Tuning a nanobody against SecB, swap by swap

The starting design was a 125-residue nanobody that could not be placed with any confidence on its target, the bacterial preprotein translocase subunit SecB. Every structure here, and the effect of every swap, was inferred by computation rather than measured.

The target: MKIQLKGWRVKDLVLTSKQENSFSESNDNKFQLSFGHALDPDNPQEFIIGFKIELNEAMFSIALEMAFVFETDSKIDENFKDSSFLKINAPAIAFPYIRAYISNLTLQSGYDSIILPSINFVSLNEKNK

The starting nanobody: EVQLVESGGGLVQPGGSLRLSCAASGVTSNPYIRGWFRQAPGKGREFVATHFSNPFYSRTNYADSVKGRFTISRDNAGNSVYLQMNSLRAEDTAVYYCLFEGLYYFSGGDEYDYWGQGTQVTVSS

Structure prediction before any mutation:
């Protein structure tokens, strides 16, 4: 089976400036990532990967949801739910688009440009076992 | 925590109408799939209707037994889903359950299917 990214959209975005007297905020969890999938049984050659990103910086915070639609070359079946395509391959293909979006958003918003770190989705999937 | 509460059930004569509501609380992201299932006494749960909605498209689907009589809809915020039931028949008598299927979130998250507690619909003369 082969997968191909067809497109993406921002589902929700909130950027909030921080008060200047918020000193020495805890630096714990500056960047939070979660993702999941959606399968449409009536469209069995497409699937969606959704991401939630929370970025907490000294001068601002961002809450972002993005959705990515993928196409398959064969019909999705029950075995696909546990496949590496949903947990590793598709997230890894999608994530660079999120990184670029955040970099451009922060720069164009008048802040220092933030480049999100590389994510090893193989390791991430193994840790969530 | 996500909680789903159904309402709008009751007793109705054949040919009558009811509108079921399902209100969700504790939802952090709008689910992509919302649906209605029903369970008659002594039977398993059966599919009634779904609304699949994502940032790219939306689609409704209905069981053959309810097509043309039942309509699924949702509010703009997506925290409520509705089932308009028209031309009700005795065989529509059941407990009606709503279902939300959410996205899986792998920053320590689990798969989520959420069911309501059910609302009784009784169609009798």
């Amino acid at each position: 089976m082969k997968i191909q990214l067809k497109g993406w959209r921002v589902k929700d975005l909130v950027l909030t400036s921080k008060q200047e007297n918020s000193f020495s905020e805890s630096n714990d969890n500056k960047f939070q990532l979660s993702f999941g999938h959606a399968l449409d049984p009536d469209n069995p050659q497409e699937f969606i990967i959704g991401f939630k990103i929370e970025l907490n910086e000294a001068m601002f915070s961002i809450a972002l949801e993005m959705a990515f639609v993928f196409e398959t070359d064969s019909k999705i079946d029950e075995n696909f739910k546990d496949s590496s395509f949903l947990k590793i391959n598709a997230p890894a293909i999608a994530f660079p688009y999120i990184r670029a979006y955040i970099s451009n958003l922060t720069l164009q918003s008048g802040y220092d440009s933030i480049i999100l770190p590389s994510i090893n989705f193989v390791s991430l999937n193994e840790k969530n076992k | 925590e996500v909680q789903l509460v159904e309402s709008g059930g009751g007793l109705v004569q054949p040919g009558g109408s009811l509108r079921l509501s399902c209100a969700a609380s504790g939802v952090t992201s709008n689910p992509y799939i919302r649906g209605w299932f029903r369970q008659a006494p002594g039977k398993g749960r059966e599919f009634v209707a779904t609304h699949f909605s994502n940032p790219f498209y939306s689609r409704t689907n209905y069981a053959d037994s309810v097509k043309g009589r039942f309509t699924i809809s949702r509010d703009n915020a997506g925290n409520s889903v509705y089932l308009q039931m028209n031309s009700l028949r005795a065989e529509d008598t059941a407990v009606y359950y709503c279902l939300f299927e959410g996205l899986y979130y792998f920053s320590g998250g689990d798969e989520y299917d959420y069911w309501g507690q059910g609302t009784q619909v009784t169609v009798s003369s």

Residues are numbered sequentially along each chain, not by an antibody scheme. All swaps were in the nanobody, whose binding loops are CDR1, CDR2 and CDR3. Each trial was built on the running best and compared with it.

1. S to G at position 107, in CDR3, was computed to be favorable and became the running best. The nanobody now had a defined pose, with G107 just grazing target L33 and S34. So light a contact explains little. Glycine, which has no side chain, may have let the loop bend into a shape that suited the target.

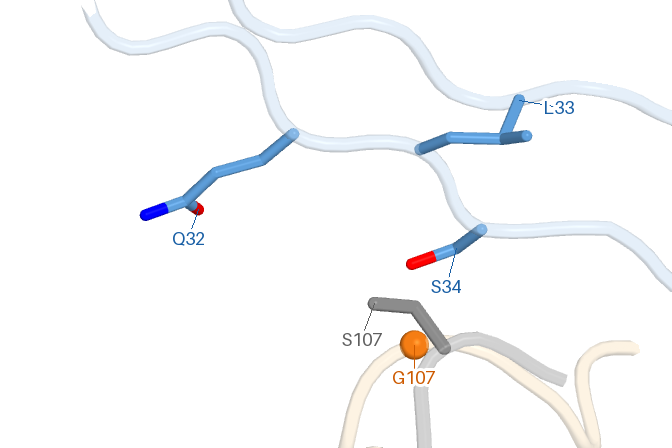
S to G at position 107, with the old side chain in gray, the new residue in orange and target Q32, L33 and S34 in blue. These views use one predicted model apiece and draw its polar contacts as dashes; the text counts only contacts that most of the models share.

2. T to M at position 28 in CDR1 came with Y to W at 105 and F to Y at 106 in CDR3. The set was computed to be favorable and was carried forward. The pose shifted. Y105 had paired its backbone with target F35 and lain against G36, H37 and K87. Y106 now occupied that patch, leaving F106's contacts with target L124 and N128, keeping its backbone pairing with F35 and hydrogen bonding to H37. W105 laid its broad ring against target S34, F35 and K52. M28 lost T28's backbone hydrogen bond to target K52, while nanobody S29, Y32 and Y57 gained bonds to target K52, K11 and E46, respectively. This trial alone could not divide the credit.

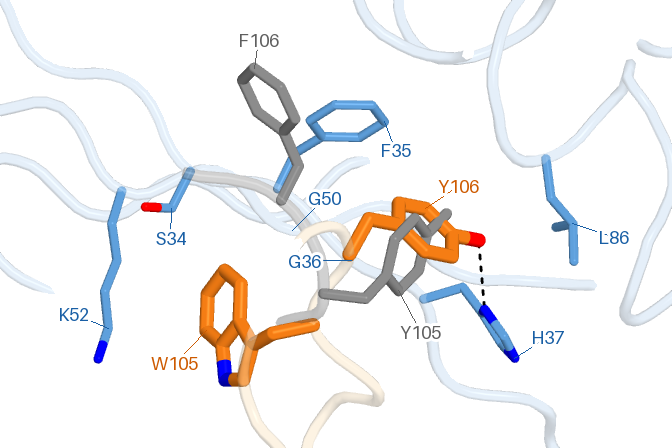
Y to W at position 105 and F to Y at 106, beside target S34, F35, H37 and K52.

3. F to A at position 52 and F to W at 56, both in CDR2, plus Y to D at 104 in CDR3, were computed to be strongly unfavorable. No reliable pose remained. F52 had rested on target D40, F56 on target G7, W8, R9 and V69, and Y104 on target H37. With one ring enlarged and two removed, any of the swaps could have been responsible.

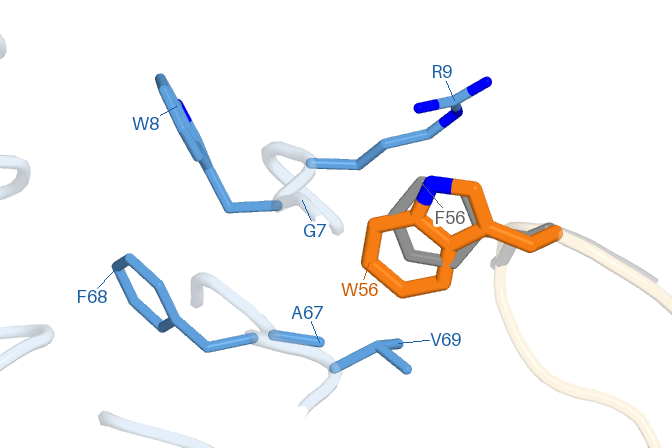
F to W at position 56, near target G7, W8, R9 and V69.

4. Y to F at position 106, a reversal of an earlier swap, was computed to be unfavorable. The backbone still paired with target F35, but the ring lost its hydrogen bond to target H37 and moved from G36 and L86 toward N125 and N128. Tyrosine differs from phenylalanine only by a hydroxyl, so that group probably held the ring beside H37.

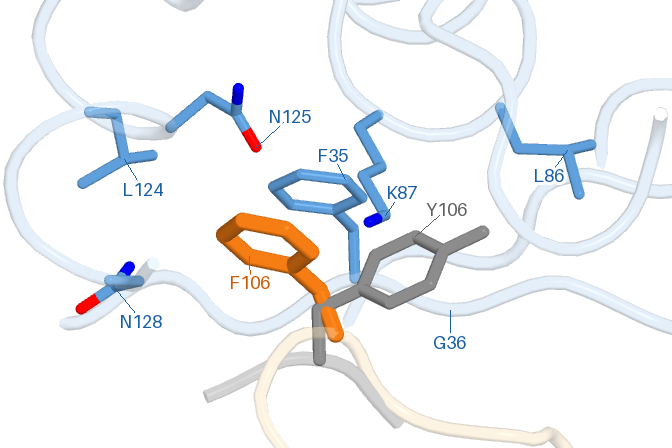
Y to F at position 106, with target F35, K87, N125 and N128.

5. For Y to W at position 104, the computed effect was strongly unfavorable. Y104 had leaned on target H37 and made a backbone-to-backbone hydrogen bond with it, as neighboring strands in a sheet do. With tryptophan, the nanobody could no longer be placed reliably. Perhaps the larger ring did not fit while the backbones were paired.

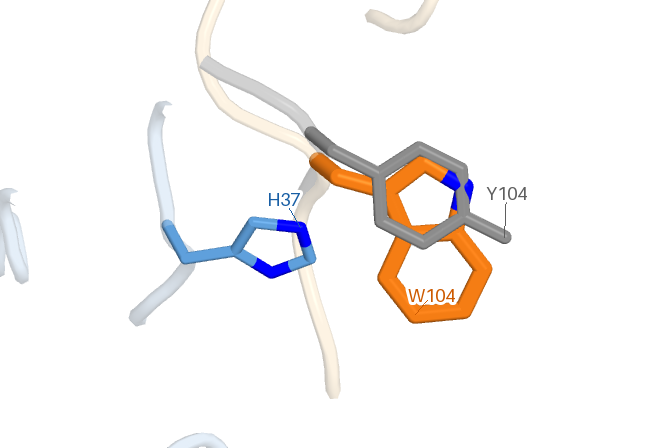
Y to W at position 104, next to target H37.

6. Y to S at position 104 was computed to be unfavorable, though less so than tryptophan. Serine kept both the backbone bond and the contact with target H37, so the local contacts did not explain the drop. Farther away, nanobody N61 lost its hydrogen bond to target D42, while CDR2 gained contacts with target R9, L39 and N43.

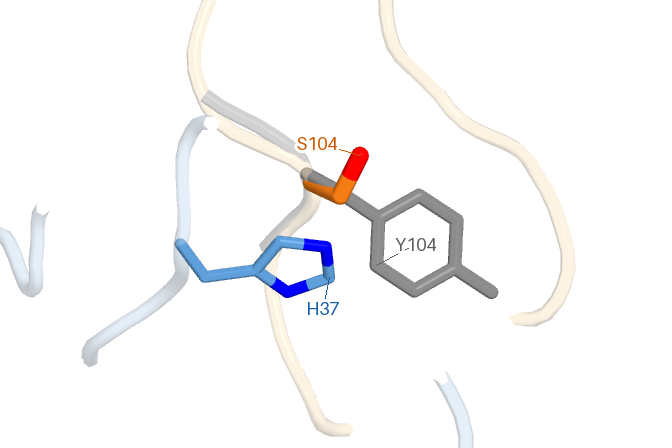
Y to S at position 104, next to target H37.

7. This trial combined S to W at position 29 in CDR1, R to T at 59 in CDR2 and Y to V at 106. It was computed to be strongly unfavorable, and the pose became uncertain. S29 had hydrogen bonded to target K52, R59 had formed a salt bridge with target D40, and Y106 had bonded to target H37. Losing those polar groups may have mattered, but their effects could not be separated.

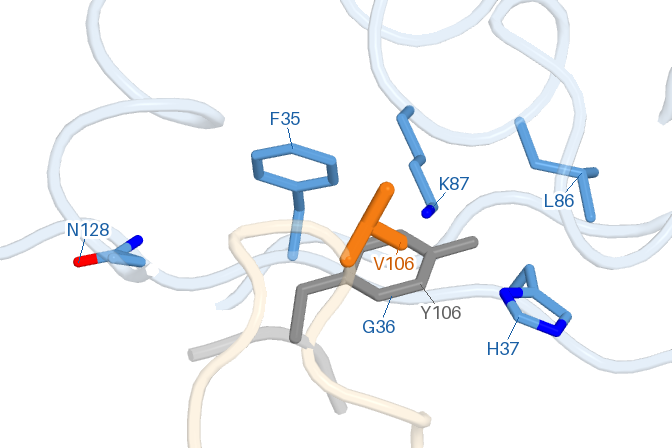
Y to V at position 106, among target F35, G36, H37 and K87.

8. Swapping Y to M at position 106 was computed to be unfavorable. Methionine held on to target F35, backbone bond included, but gave up G36, H37, L86 and K87. Nanobody Y32 and Y57 also lost their bonds to target K11 and E46. A flexible, nonpolar chain apparently could not replace a flat ring with a polar tip.

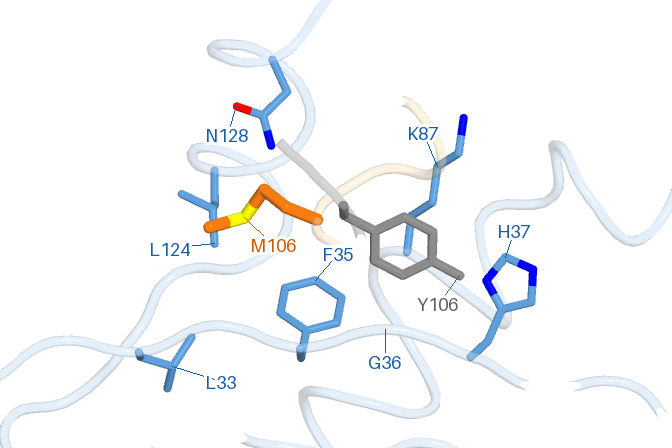
Y to M at position 106, with target F35, G36, H37 and K87.

9. F to A at position 56 was computed to be strongly unfavorable. The phenyl ring had covered target G7, W8, R9 and V69, whereas alanine only brushed V69. Neighboring P55 and Y57 on the nanobody picked up contacts, but these evidently did not compensate. The patch seemed to need a sizeable hydrophobic group over it.

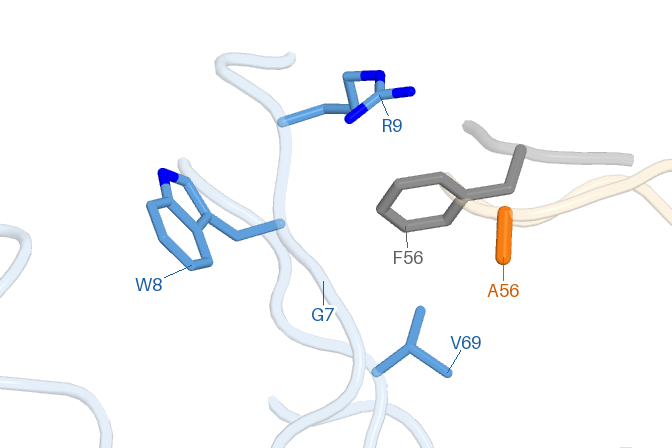
F to A at position 56, facing target G7, W8, R9 and V69.

10. N to S at position 54, in CDR2, was computed to be favorable, replacing the design from trial 2 as the running best. Asparagine had pressed against target I48, which serine scarcely reached. Nanobody F56 now extended onto target I48, A67 and F68, although Y57 lost its bond to target E46. The smaller residue probably helped by making room for the nearby ring.

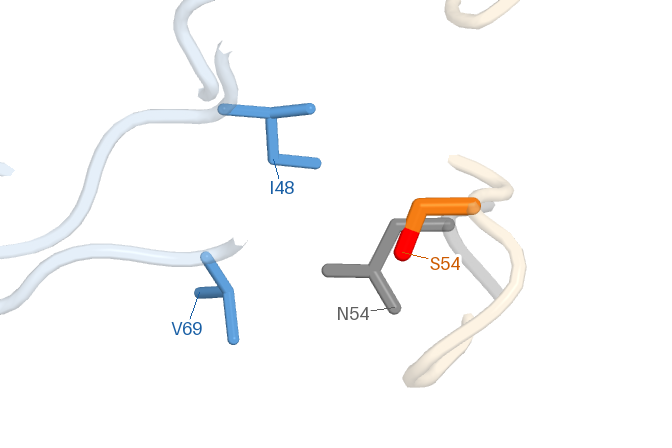
N to S at position 54, near target I48 and V69.

11. With L to M at position 103, in CDR3, the computed result was favorable, and the swap was kept. Methionine retained leucine's contacts with target H37, A38 and G50 and added G36. Nanobody W105 also reached target G50 and E65, and nanobody I33 met target P41. An unbranched chain may have settled more easily onto this surface of small residues.

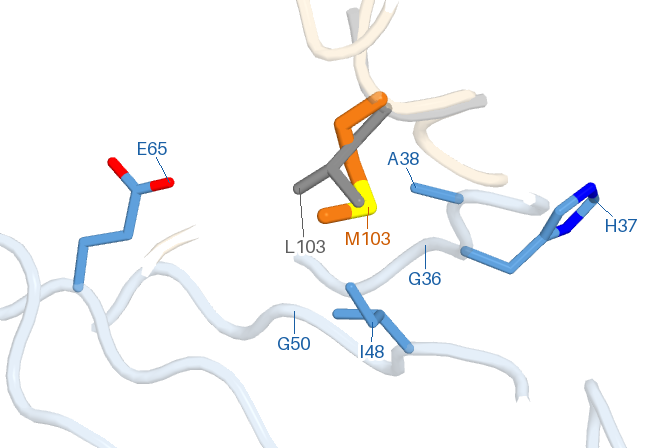
L to M at position 103, over target G36, H37, A38 and G50.

12. Together, I to F at position 33 in CDR1, W to L at 105 and Y to L at 106 were computed to be strongly unfavorable. F33 touched target P41 as isoleucine had, but the pose shifted and both leucines merely skimmed the surface. The broad aromatic contacts were gone, along with position 106's bonds to target F35 and H37. That points toward the CDR3 swaps, though neither was tested alone.

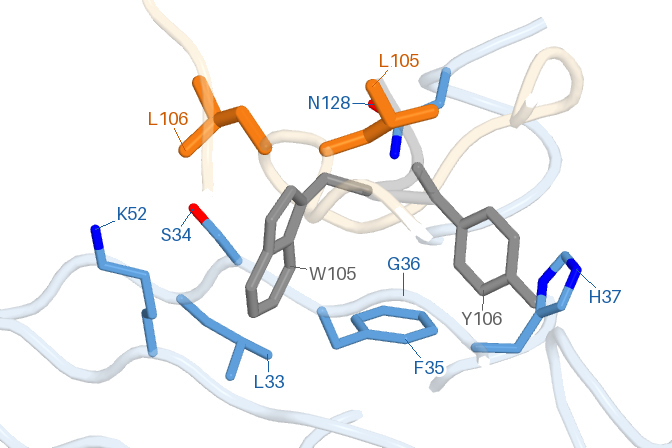
W to L at position 105 and Y to L at 106, beside target S34, F35, H37 and K52.

13. N to S at position 30 in CDR1, with D to E at both 110 and 113 in CDR3, was computed to be neutral, so the running best stood. None of the old residues had made a lasting contact. S30 now hydrogen bonded to target K11 and E65, E110 formed a salt bridge with target K52, and E113 stayed free. Such polar bonds may only have repaid the cost of displacing water.

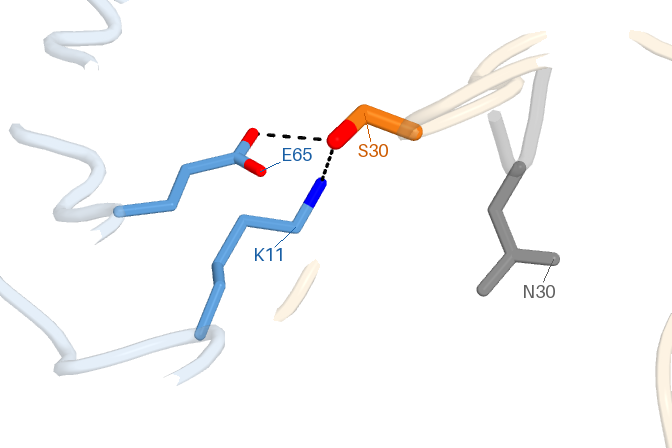
N to S at position 30, with target K11 and E65.

14. On its own, N to S at position 30 made no appreciable computed difference and was not kept. Where asparagine had lacked a steady partner, serine only grazed target K11, suggesting that its bonds in the previous trial were easily lost.

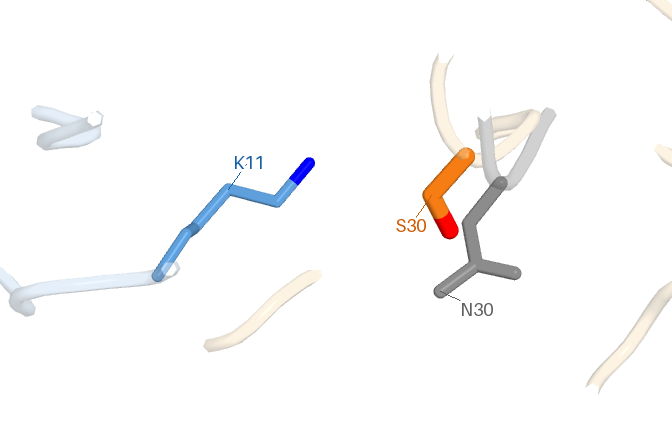
N to S at position 30, near target K11.

15. G to P at position 109, in CDR3, was computed to be neutral and was left behind. Neither residue engaged the target steadily. Proline restricts the backbone, and this part of the loop appeared to tolerate that without benefiting.

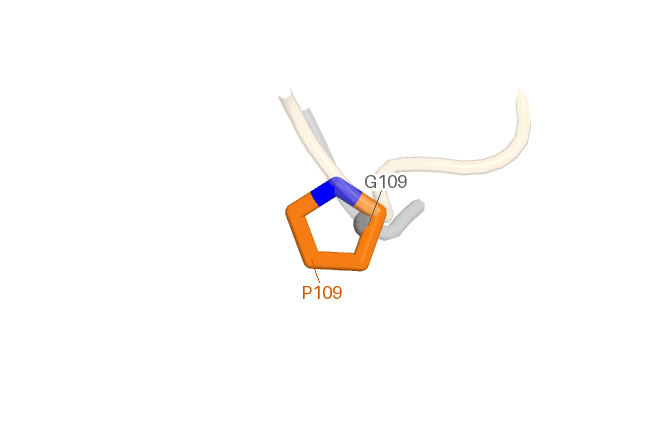
G to P at position 109, with no target residue close enough to draw.

16. Y to K at position 57 and S to D at 58, both in CDR2, were joined by W to Y at 105. The combination was computed to be unfavorable. K57 lost tyrosine's hydrogen bonds to target D40 and N43, and position 58 remained without a partner. Y105 kept target S34, F35 and K52 but not G50, F51 or E65. Either loss could account for the result, as could the new charges.

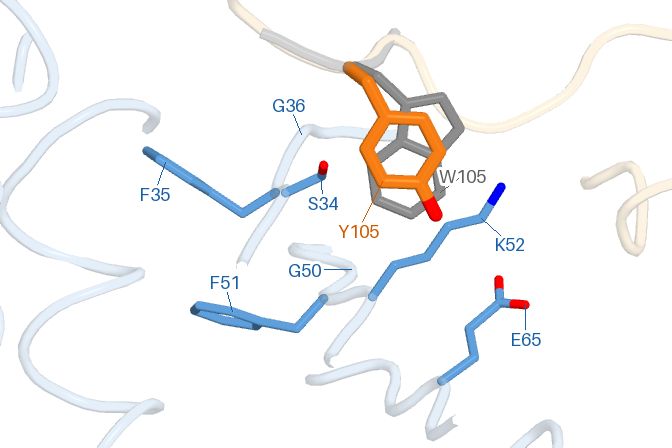
W to Y at position 105, with target S34, F35, G50, F51, K52 and E65.

17. For F to H at position 52, Y to F at 57 and Y to S at 104, the computed outcome was strongly unfavorable. No dependable pose emerged. F52 and Y57 had both rested on target D40, and phenylalanine lacks the hydroxyl that Y57 probably used to bond to D40 and N43. Serine at 104, opposite target H37, had done less harm alone in an earlier design, so the CDR2 swaps likely added to the damage.

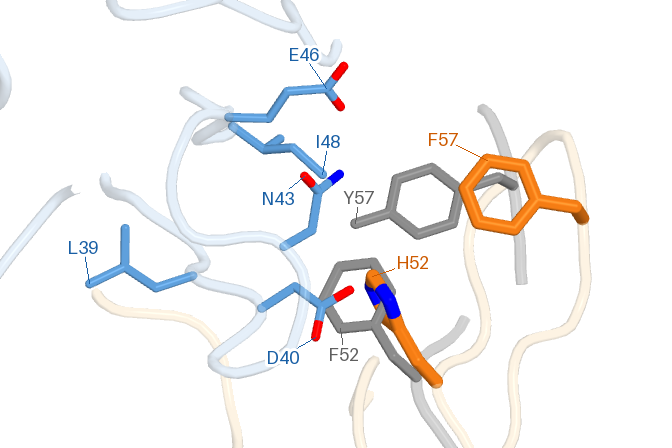
F to H at position 52 and Y to F at 57, laid onto the earlier design's pose near target L39, D40 and N43.

18. G to S at position 108, in CDR3, was computed to be neutral and was not adopted. Neither residue made a steady target contact, and the loop seemed able to do without glycine here.

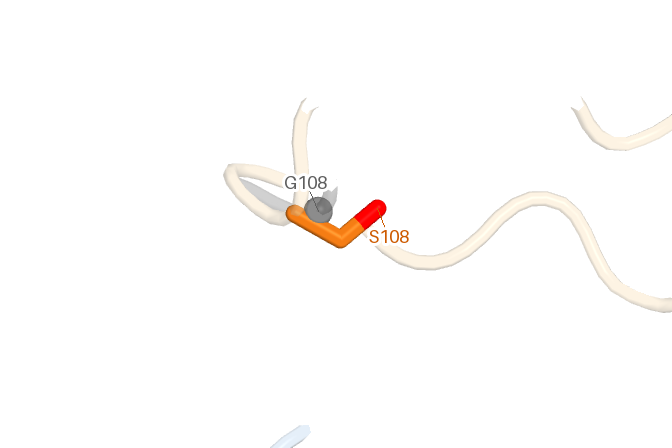
G to S at position 108, with no target residue near enough to show.

The overall best was the design from trial 11. It carried T to M at position 28, N to S at 54, L to M at 103, Y to W at 105, F to Y at 106 and S to G at 107. It was computed to be far more favorable than the start, with a confidently predicted interface.

Its sequence: EVQLVESGGGLVQPGGSLRLSCAASGVMSNPYIRGWFRQAPGKGREFVATHFSSPFYSRTNYADSVKGRFTISRDNAGNSVYLQMNSLRAEDTAVYYCLFEGMYWYGGGDEYDYWGQGTQVTVSS

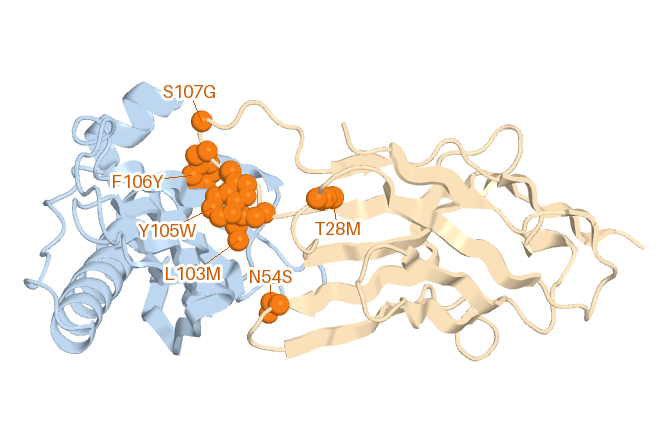
The whole final complex, with the target in pale blue, the nanobody in pale orange and the side chains that differ from the start as orange spheres.

Against SecB, the predictions favored a CDR3 lying along the target strand from S34 to A38, with nanobody positions 104 and 106 pairing backbones with target H37 and F35. They preferred tyrosine at both, methionine over leucine at 103 and glycine over serine at 107. Tryptophan at 105 made broad contacts, although it was never tested alone.

In CDR2, they favored phenylalanine at 56 over target W8, R9 and V69, with a small serine at 54 nearby. Nanobody F52, Y57, the positively charged R59 and framework N61 met the acidic target loop from D40 to N43, while Y32 and I33 in CDR1 reached target K11 and P41. These looked worth keeping, though their separate contributions were not established.

The predictions argued against alanine at 56, tryptophan or serine at 104, phenylalanine or methionine at 106, and removing several interface rings at once. Swaps at the margins, at positions 30, 108, 109, 110 and 113, brought no predicted gain, even when they added polar bonds.